# Side-chain swaps in a minibinder against an SprT-like domain-containing protein

The target was an SprT-like domain-containing protein from Algoriphagus sp.

Target sequence: MIMIPFFHRATQIVPDCQTYPKHKTALALMIFYHKWQEYFGDDDYKVKELLNKVMVKWGRHLRTIEARGFNLHGEPITKATIQGIVETDTIIWVWQAYGKISETSLMHELVHISLKASIGTTDPDHEGHVYEGWTPAHTRMIEEAKDMLRAFNI

Starting minibinder: MSKKEKEDIEVEEKIEEILDEYWEGKKTLEETGEELEKLAKEHPRYFEEIGKRFREFLKNSGLGNLDPESLLQLFFIFLGEVVEKRKRRRQ

Backbone model:
């Protein structure tokens, strides 16, 4: 039996979000898991269990985090501006760009947190780092998921 | 305001109340579906129209092959969004 884990009793409006797009968020999680199952399966239900408890935080303002790397001019940096991040094993934060859902940022962070749950990768989204465990299939999967989510036009 | 518009507002207020309890975790999927079914018997025109829109959505989105529980969850998401958008347009 395939159980789709899309009740978001735990999805909350957080202080830096004026509009909480709960229906589109719930739909995105449902679509994401459907595509994840299609592409990769989930034999021991790690991704399913994660998505049953994940909290998606929608932020109004870009965030700056501590980072190590270089900017486009080769200068060292200690901070980066981000549009999404996996905050914990069960929390993602996504910038709600200009009051709209960023399907790309949302699906991107869902892959990261799902890889954390399924194969235990380290946070691969440090500047200059390769996305460990992320394959071209993950990219194709979320392109399809974004298309399905965008069809939700009611 | 037409009779149809008055009915739609009444029904959509009840739908919002029913779905709010679902999203708050106060009612199960099955309990929520039963309440909506009772409301549908009282307002068959509204739910026939919404059902048509939902089936068109399923066709256009490619989500029609989900299992019955997932389709019911998807219907709650769809219905909630329709009601929320219509409420905003009225205000």
């Amino acid at each position: 039996m395939i159980m789709i884990p899309f009740f978001h009793r735990a999805t909350q409006i957080v202080p830096d979000c004026q509009t909480y797009p709960k229906h589109k968020t719930a739909l995105a999680l449902m679509i994401f898991y459907h595509k994840w199952q299609e592409y990769f399966g989930d034999d021991d239900y790690k991704v399913k269990e994660l998505l049953n408890k994940v909290m998606v935080k929608w932020g109004r303002h870009l965030r700056t985090i501590e980072a190590r790397g270089f900017n486009l001019h080769g200068e060292p940096i200690t901070k980066a501006t981000i549009q999404g991040i996996v905050e914990t094993d069960t929390i993602i934060w996504v910038w709600q760009a200009y009051g709209k859902i960023s399907e790309t940022s949302l699906m991107h962070e869902l892959v990261h947190i799902s890889l954390k749950a399924s194969i235990g990768t380290t946070d691969p989204d440090h500047e200059g780092h390769v996305y460990e465990g992320w394959t071209p299939a993950h990219t194709r999967m979320i392109e399809e998921a974004k298309d399905m989510l965008r069809a939700f036009n009611i | 305001m037409s009779k149809k518009e008055k009915e739609d507002i009444e029904v959509e207020e009840k739908i919002e109340e029913i779905l709010d309890e679902y999203w708050e975790g106060k009612k199960t999927l099955e309990e929520t579906g039963e309440e909506l079914e009772k409301l549908a018997k009282e307002h068959p025109r509204y739910f026939e129209e919404i059902g048509k829109r939902f089936r068109e959505f399923l066709k256009n989105s490619g989500l029609g092959n989900l299992d019955p529980e997932s389709l019911l969850q998807l219907f709650f998401i769809f219905l909630g969004e329709v009601v929320e958008k219509r409420k905003r347009r009225r205000q």

No experiment stands behind the structures or binding outcomes described here; all are computed predictions.

1. For the binder variant L29→E + E84→H, the predicted strength of binding shrank sharply. In the starting design, L29 in helix 2 had no lasting contact with the target, while E84 in helix 4 formed a hydrogen bond to target H23. The variant could not be placed reliably on the target, so its contacts were unknown. A charge at position 29 may have unsettled the binder's fold, or H23 may have lost a useful partner. The starting design was kept.

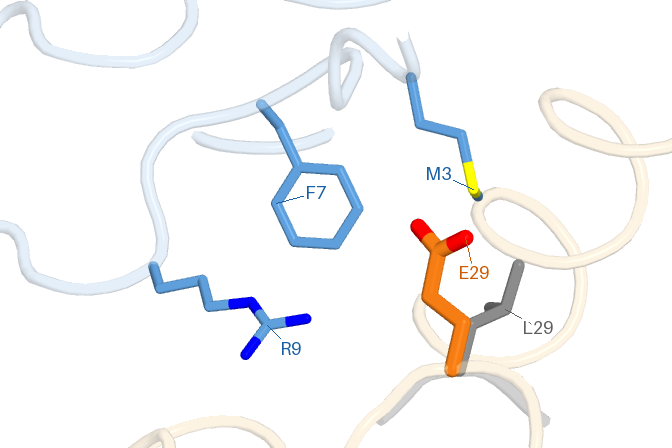
The L29→E swap, with the old side chain in gray, the new one in orange, and target M3, F7 and R9 in blue. In every panel, a dashed line is a polar contact in that particular model; the text counts only contacts that most of the models share.

2. The binder was changed by L74→R, and what followed was a severe impairment of predicted binding. L74, in helix 4, had rested against target M30, whereas the arginine variant gave no dependable model of the complex. Leucine and methionine meet through nonpolar surfaces. A long, charged side chain there would probably have had to shed its water without gaining a compensating partner.

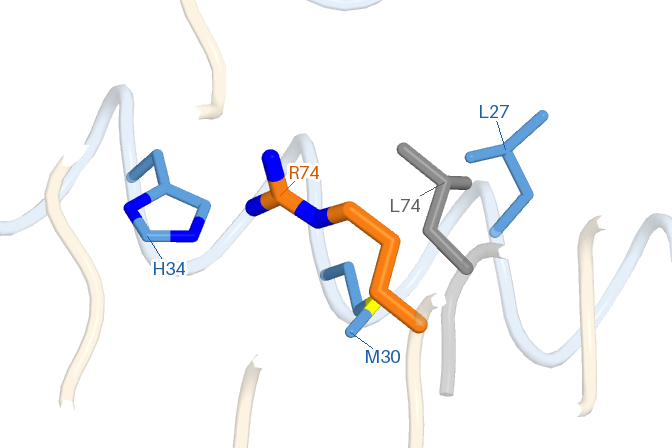
The L74→R swap, shown with target L27, M30 and H34.

3. Y22→V + L29→N + I77→W was predicted to make a far looser binder than the best design so far. Y22 in helix 1 had lain against target F7, and I77 in helix 4 had fitted among target H23, A26 and L27, while binder L29 made no regular contact. No convincing complex emerged. Valine may have been too short to reach F7 and tryptophan too large for the isoleucine's place, but neither effect could be separated from that of the asparagine.

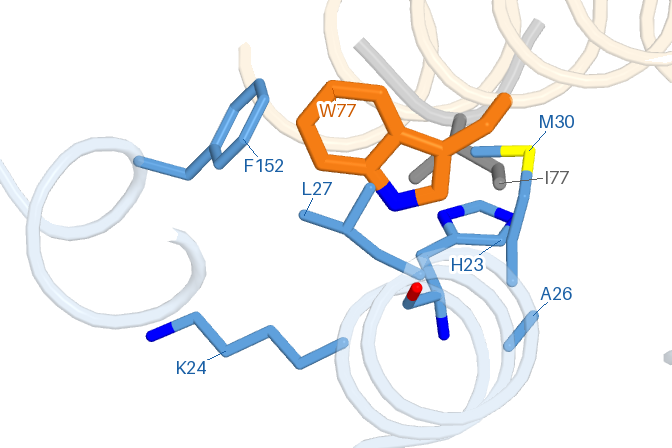
The I77→W swap, shown with target H23, A26, L27, M30 and F152.

4. With L29→K + L74→F + E84→H, computed binding strength fell steeply. The swaps replaced the leucine that met target M30 and the glutamate that bonded to target H23, and the new side chains could not be located with confidence. As in step 1, binder L29 took on a charge and E84 became histidine, so the loss could not be assigned to the phenylalanine.

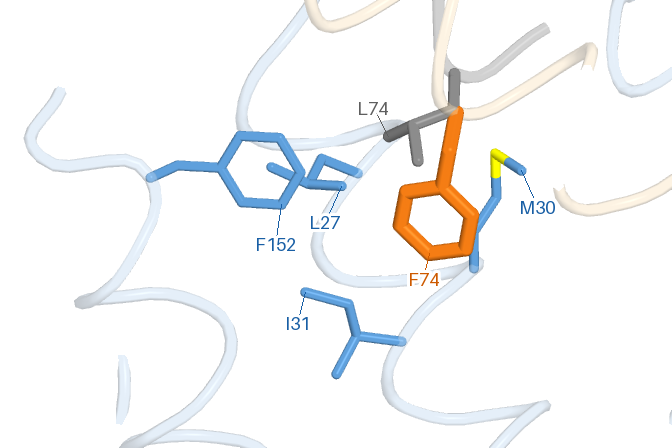
The L74→F swap, shown with target L27, M30, I31 and F152.

5. The binder received S61→T + L74→V + E81→L, and predicted binding was impaired. In helix 3, S61 had only grazed target M148 and A151, whereas threonine settled against target F152. V74 still reached target M30. E81 in helix 4 had hydrogen-bonded to target H23 and lain against H23, F152 and I154, but leucine kept only the packing with H23. The bond from binder E84 to H23 also disappeared. The new threonine contact apparently did not repay these losses, and the starting design remained the best design so far.

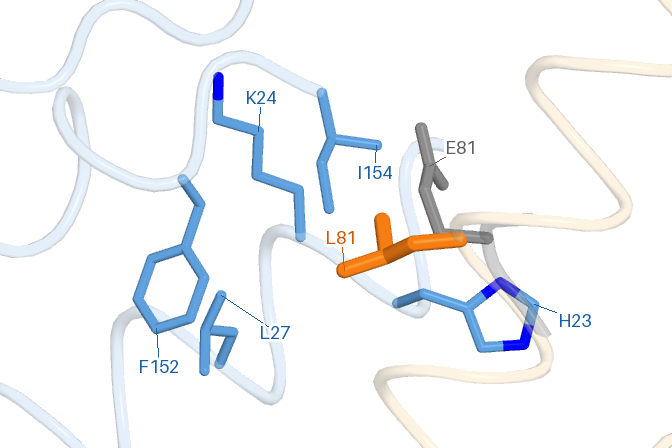
The E81→L swap, shown with target H23, K24, L27, F152 and I154.

6. E81→M gave a binder predicted to be tighter than the best design so far. Methionine gave up the glutamate's hydrogen bond to target H23 and its contact with F152, but stayed against H23 and I154 and added target L27. Meanwhile binder W23, in helix 1, gained a hydrogen bond to H23. A flexible, unbranched, nonpolar chain plausibly suited the space between L27 and I154 better than a carboxylate did. The leucine of step 5, though also nonpolar, had packed against neither residue. M81 was carried forward.

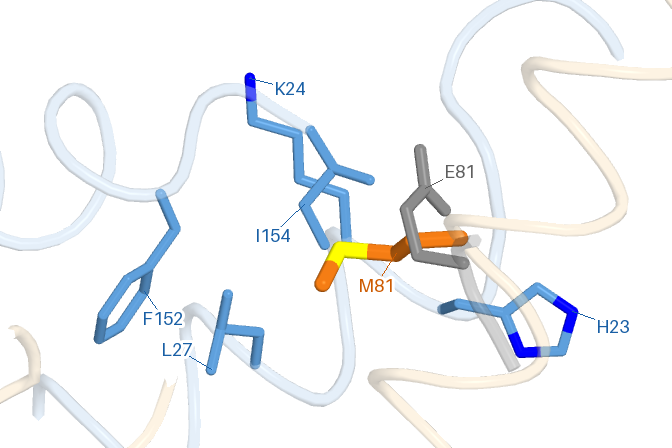
The E81→M swap, shown with target H23, K24, L27, F152 and I154.

7. For S70→F + G80→Y + V82→Y, all in helix 4, modelled binding strength dropped greatly. S70 had brushed target I4, P5 and M30, and the phenylalanine met target Y33 instead. Y80 pressed against target H23, which glycine had scarcely reached, while Y82 lost the valine's contact with target I154. The binder shifted: its L66 gained target H34, but its W23 lost target K22, A26 and the hydrogen bond to H23. The added rings may have been more bulk than this helix face could hold in its original position.

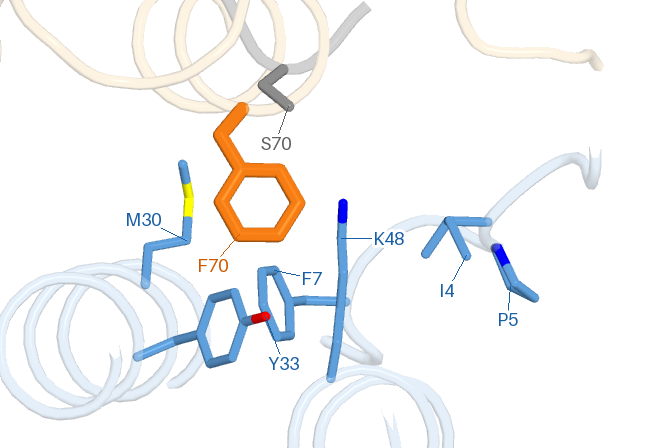
The S70→F swap, shown with target I4, P5, F7, M30 and Y33.

8. The binder was altered by Y22→V + G80→Y, and weaker predicted binding followed. Valine gave up the tyrosine's contact with target F7 and only skimmed H8, while Y80 again leaned on target H23. The binder moved, bringing its W23 against target T11 and its E69 against target M3, but breaking the bond from W23 to H23. Both variants carrying Y80 had shifted and lost that bond, which suggested crowding at position 80, although this swap was not tested alone.

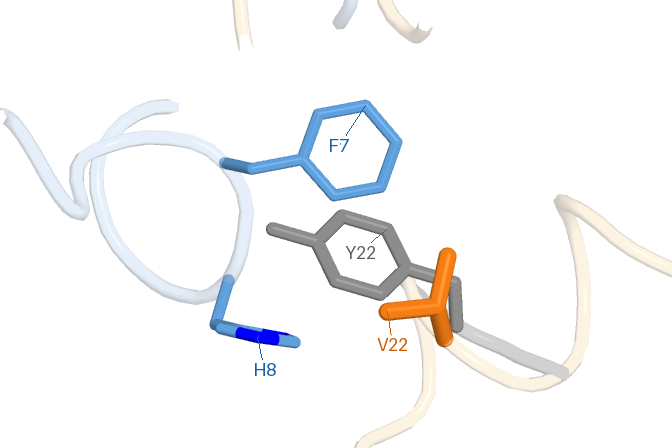
The Y22→V swap, with the old binder laid onto the new pose, beside target F7 and H8.

9. D20→N + E84→K was expected to leave the binder much looser than the best design so far. D20 in helix 1 had formed a salt bridge with target K22, and the neutral asparagine found no stable partner. Binder E84 by now lay only at the margin of target P21 and H23, and lysine remained marginal to H23. Binder W23 also lost its contact with K22 and its bond to H23. Replacing two acids with an amide and a base probably made this edge a poorer electrostatic match for the region around K22.

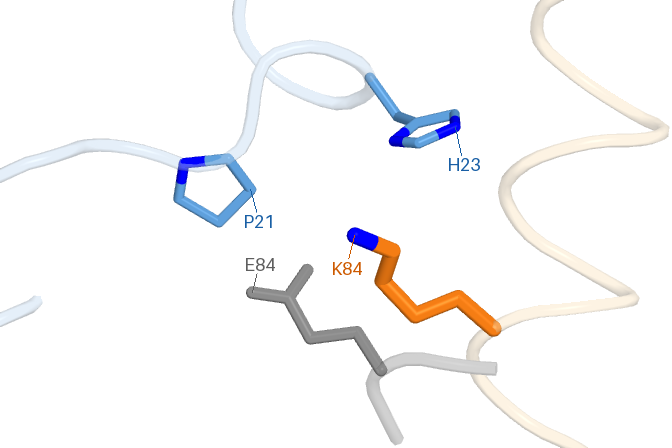
The E84→K swap, shown with target P21 and H23.

10. In the L66→D + F78→W variant, predicted affinity shrank markedly. The binder's loop residue L66 had made glancing contact with target M3, and aspartate made none that lasted. F78 in helix 4 had sat against target I154, which the larger tryptophan hardly reached, and binder F57 lost I154 as well. Poorer nonpolar cover of the target's terminal residue was one plausible cost, and a charge in place of the loop leucine was another.

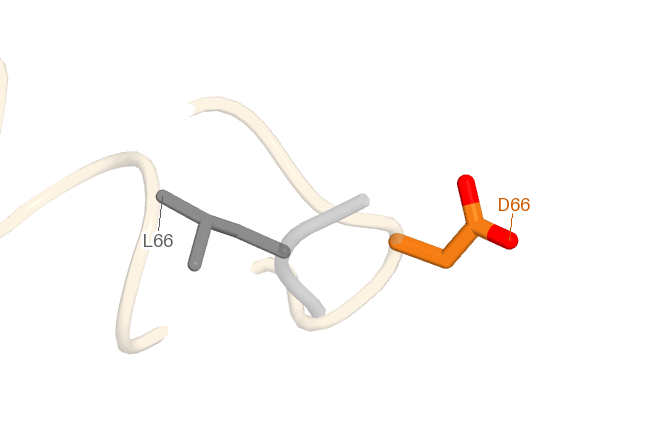
The L66→D swap, with the old binder laid onto the new pose and no target residue near enough to draw.

11. The binder was changed by Q73→E, with essentially no net effect on computed binding. Q73 in helix 4 had lain against target F7 and M30. Glutamate, almost identical in shape, kept both, added target F6 and accepted a hydrogen bond from the backbone of F7. The added contacts brought no evident gain, perhaps because partly burying a charge offset them. The swap was not adopted at this step.

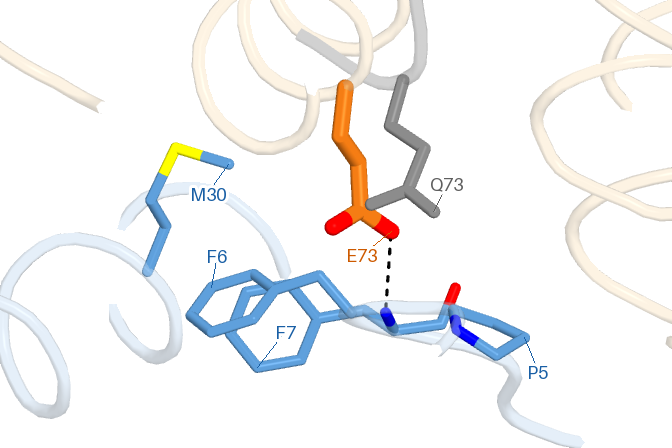
The Q73→E swap, shown with target P5, F6, F7 and M30.

12. E24→Q + S61→H + E84→L produced a far looser binder, by prediction, than the best design so far. Binder E24 in helix 1 had no persistent target contact, S61 sat against target F152, and E84 lightly touched target P21 and H23. No trustworthy arrangement of the complex was found. Histidine may have crowded F152, and the removal of two acids may have worsened the charge match, but there were no new contacts to test either idea.

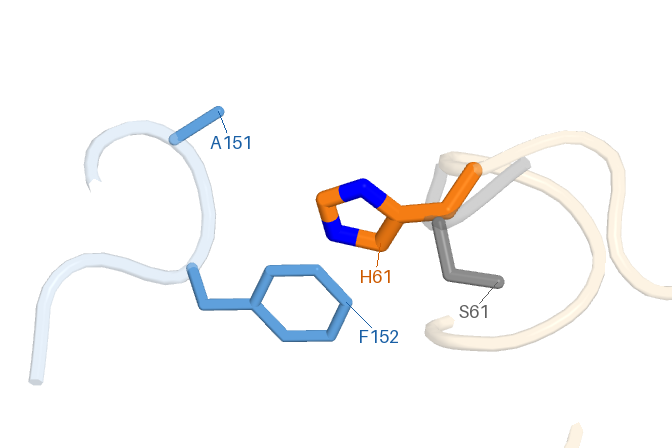
The S61→H swap, shown with target A151 and F152.

13. For L74→F alone, the predicted strength of binding declined. Phenylalanine preserved the leucine's contact with target M30 and also reached target L27, so the contacts did not explain the loss. A rigid, flat ring may simply have fitted less comfortably against the target helix. Taken with step 2, the result suggested that shape mattered at position 74 as well as nonpolar character.

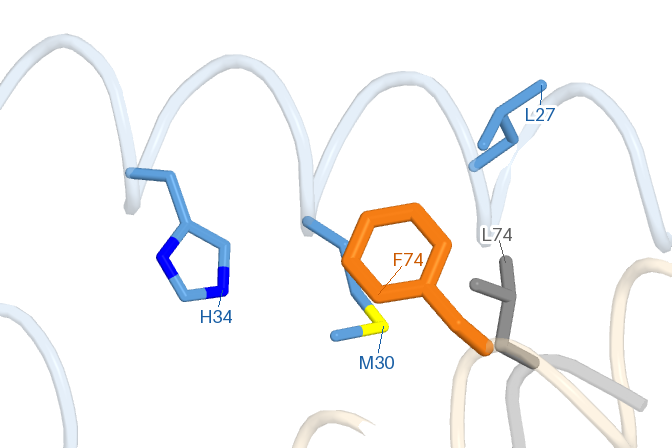
The L74→F swap, shown with target L27, M30 and H34.

14. The binder took the swap F78→L, and modelled binding stayed about the same. Phenylalanine had lain against target I154, whereas leucine only brushed it. Close contact between this position and I154 therefore seemed dispensable, and its weakening was unlikely to explain step 10 by itself. The best design so far kept F78.

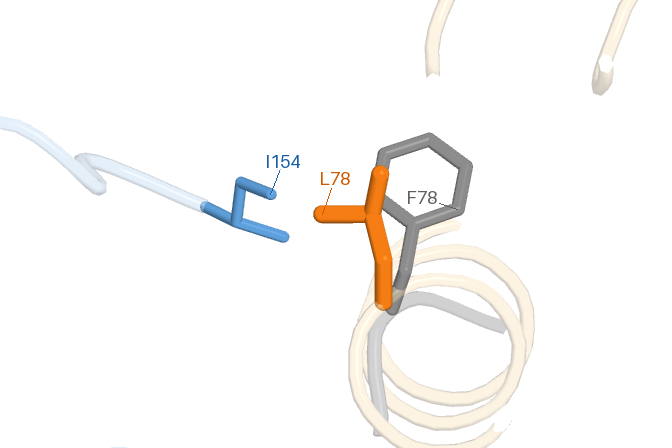
The F78→L swap, shown with target I154.

15. F57→D + Q73→E was predicted to make the binder tighter than the best design so far. F57 in helix 3 had lain against target F152 and I154; aspartate stayed against F152 and formed a hydrogen bond to the backbone of target N153. E73 exchanged the glutamine's contacts with target F7 and M30 for a hydrogen bond to the backbone of F6. Binder L74 and F78 both closed onto F152, while binder W23 lost target A26. Loops often leave backbone NH groups free, and carboxylates are good acceptors for them. Since Q73→E alone had been neutral, the gain probably arose from D57, by itself or together with E73. Both swaps were carried forward alongside M81.

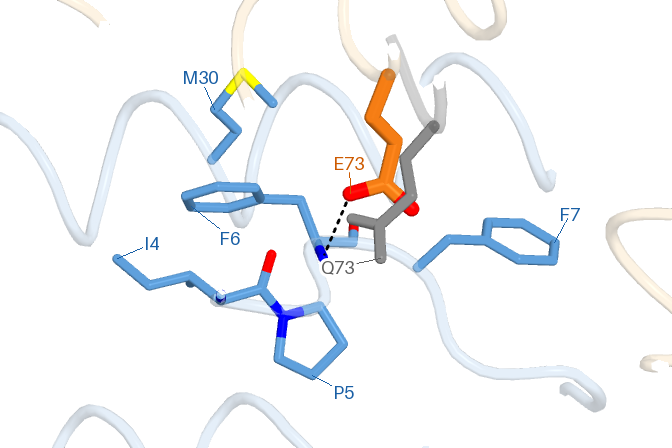
The Q73→E swap, shown with target I4, P5, F6, F7 and M30.

16. With L66→A + E84→K, computed affinity diminished greatly. Binder L66 had been in faint contact with target H34, and E84 with target Y20 and H23. Neither replacement held a contact, and binder L74 lost target F152. These modest changes hardly accounted for so large a drop. As in step 9, reversing the charge at position 84 may have been costly, though trimming the loop leucine could also have contributed.

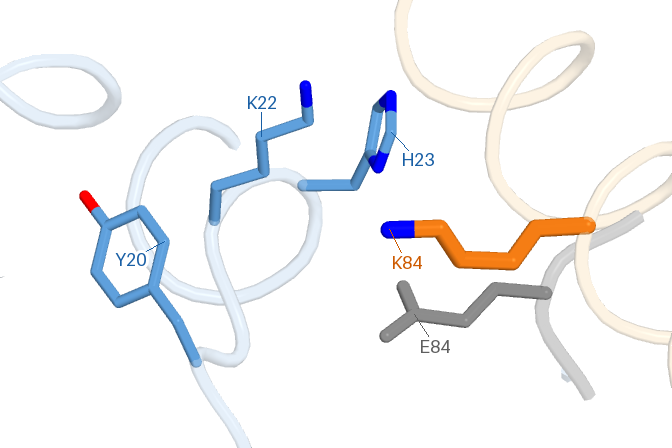
The E84→K swap, shown with target Y20, K22 and H23.

17. The binder was modified by L63→K + S70→I, and the predicted result was a heavy impairment of binding. The loop residue L63 had nestled among target H34, M148 and F152, while S70 had just reached target M30. The variant had no well-defined position on the target. Lysine would have brought a charge into a largely nonpolar patch, and isoleucine would have added bulk near M30; either could have been responsible.

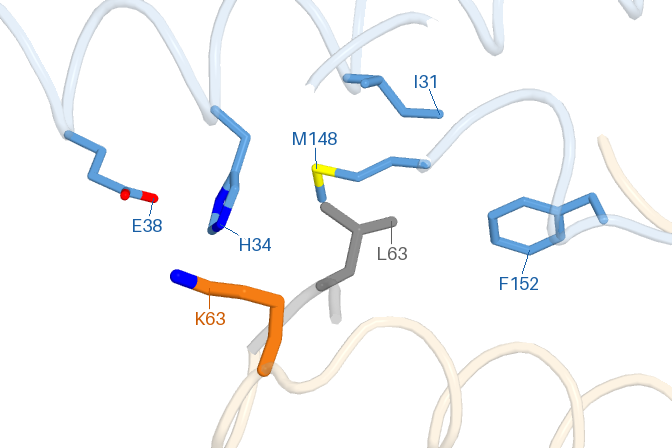
The L63→K swap, with the variant laid onto the earlier design's pose, beside target I31, H34, E38, M148 and F152.

18. W23→S + N60→K + E84→D yielded a binder expected to be tighter than the best design so far. W23 had lain against target F7 and H23 and hydrogen-bonded to the latter, whereas serine sat against target F7 and H8. Position 60 in helix 3 grazed target A151 both before and after. D84 formed a hydrogen bond to H23, which the longer glutamate had only skirted. The aspartate thus seemed to take over the tryptophan's polar role while preserving the negative charge, although no swap was isolated. All three were kept.

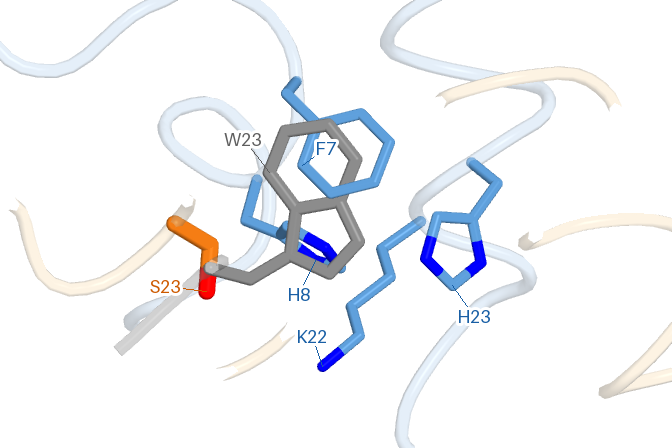
The W23→S swap, shown with target F7, H8, K22 and H23.

The design from step 18 was the best overall and was predicted to bind far better than the starting design. It carried W23→S + F57→D + N60→K + Q73→E + E81→M + E84→D.

Final minibinder: MSKKEKEDIEVEEKIEEILDEYSEGKKTLEETGEELEKLAKEHPRYFEEIGKRFREDLKKSGLGNLDPESLLELFFIFLGMVVDKRKRRRQ

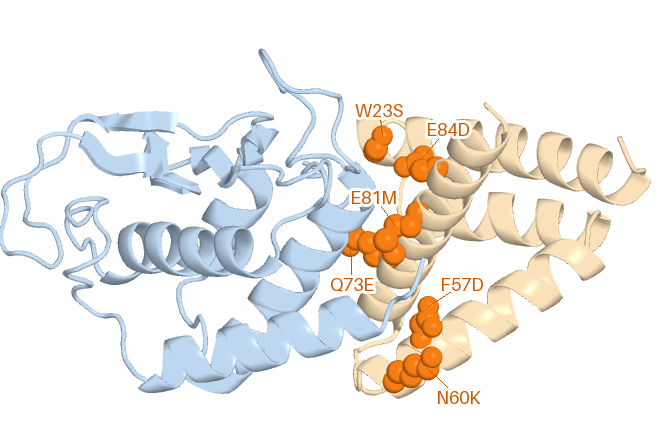
The whole final complex, with the target in pale blue, the binder in pale orange, and the side chains that differ from the start as orange spheres.

The predictions favored a nonpolar face on binder helix 4, matched in shape to the target's surface. In the final model, binder I77 met target F7, H23, A26 and L27, and L74 met M30 and F152. The flexible M81 spanned target H23, K24, L27 and I154, and was the only swap to improve predicted binding on its own. Binder F78 and V82 covered I154, with leucine tolerated at 78. Around this centre, binder L19, Y22 and F76 gathered on target F7, the loop residue L63 lay against target I31, M148 and F152, and L66 met H34.

At the rim, the predictions favored acids and other polar groups able to pair with target H23 or exposed backbone. Binder D84 and the backbone of G80 bonded to H23, while D57 and K85 bonded to the backbones of target N153 and I154, respectively. Binder E73 seemed less decisive, since its backbone bond varied between models and it ended simply resting against target P5. A large ring was not required at binder position 23 or 57.

The predictions most directly disfavored arginine or phenylalanine in place of binder L74. Other cautions came only from combined swaps and were less certain: removing the acid at binder position 20 or 84, putting polar or charged residues in place of L29, L63 or L66, shortening Y22 or L66, and adding bulk at 61, 70, 77, 78, 80 or 82. Overall, the models favored well-fitted aliphatic side chains at the centre and well-placed carboxylates at the edge over larger side chains.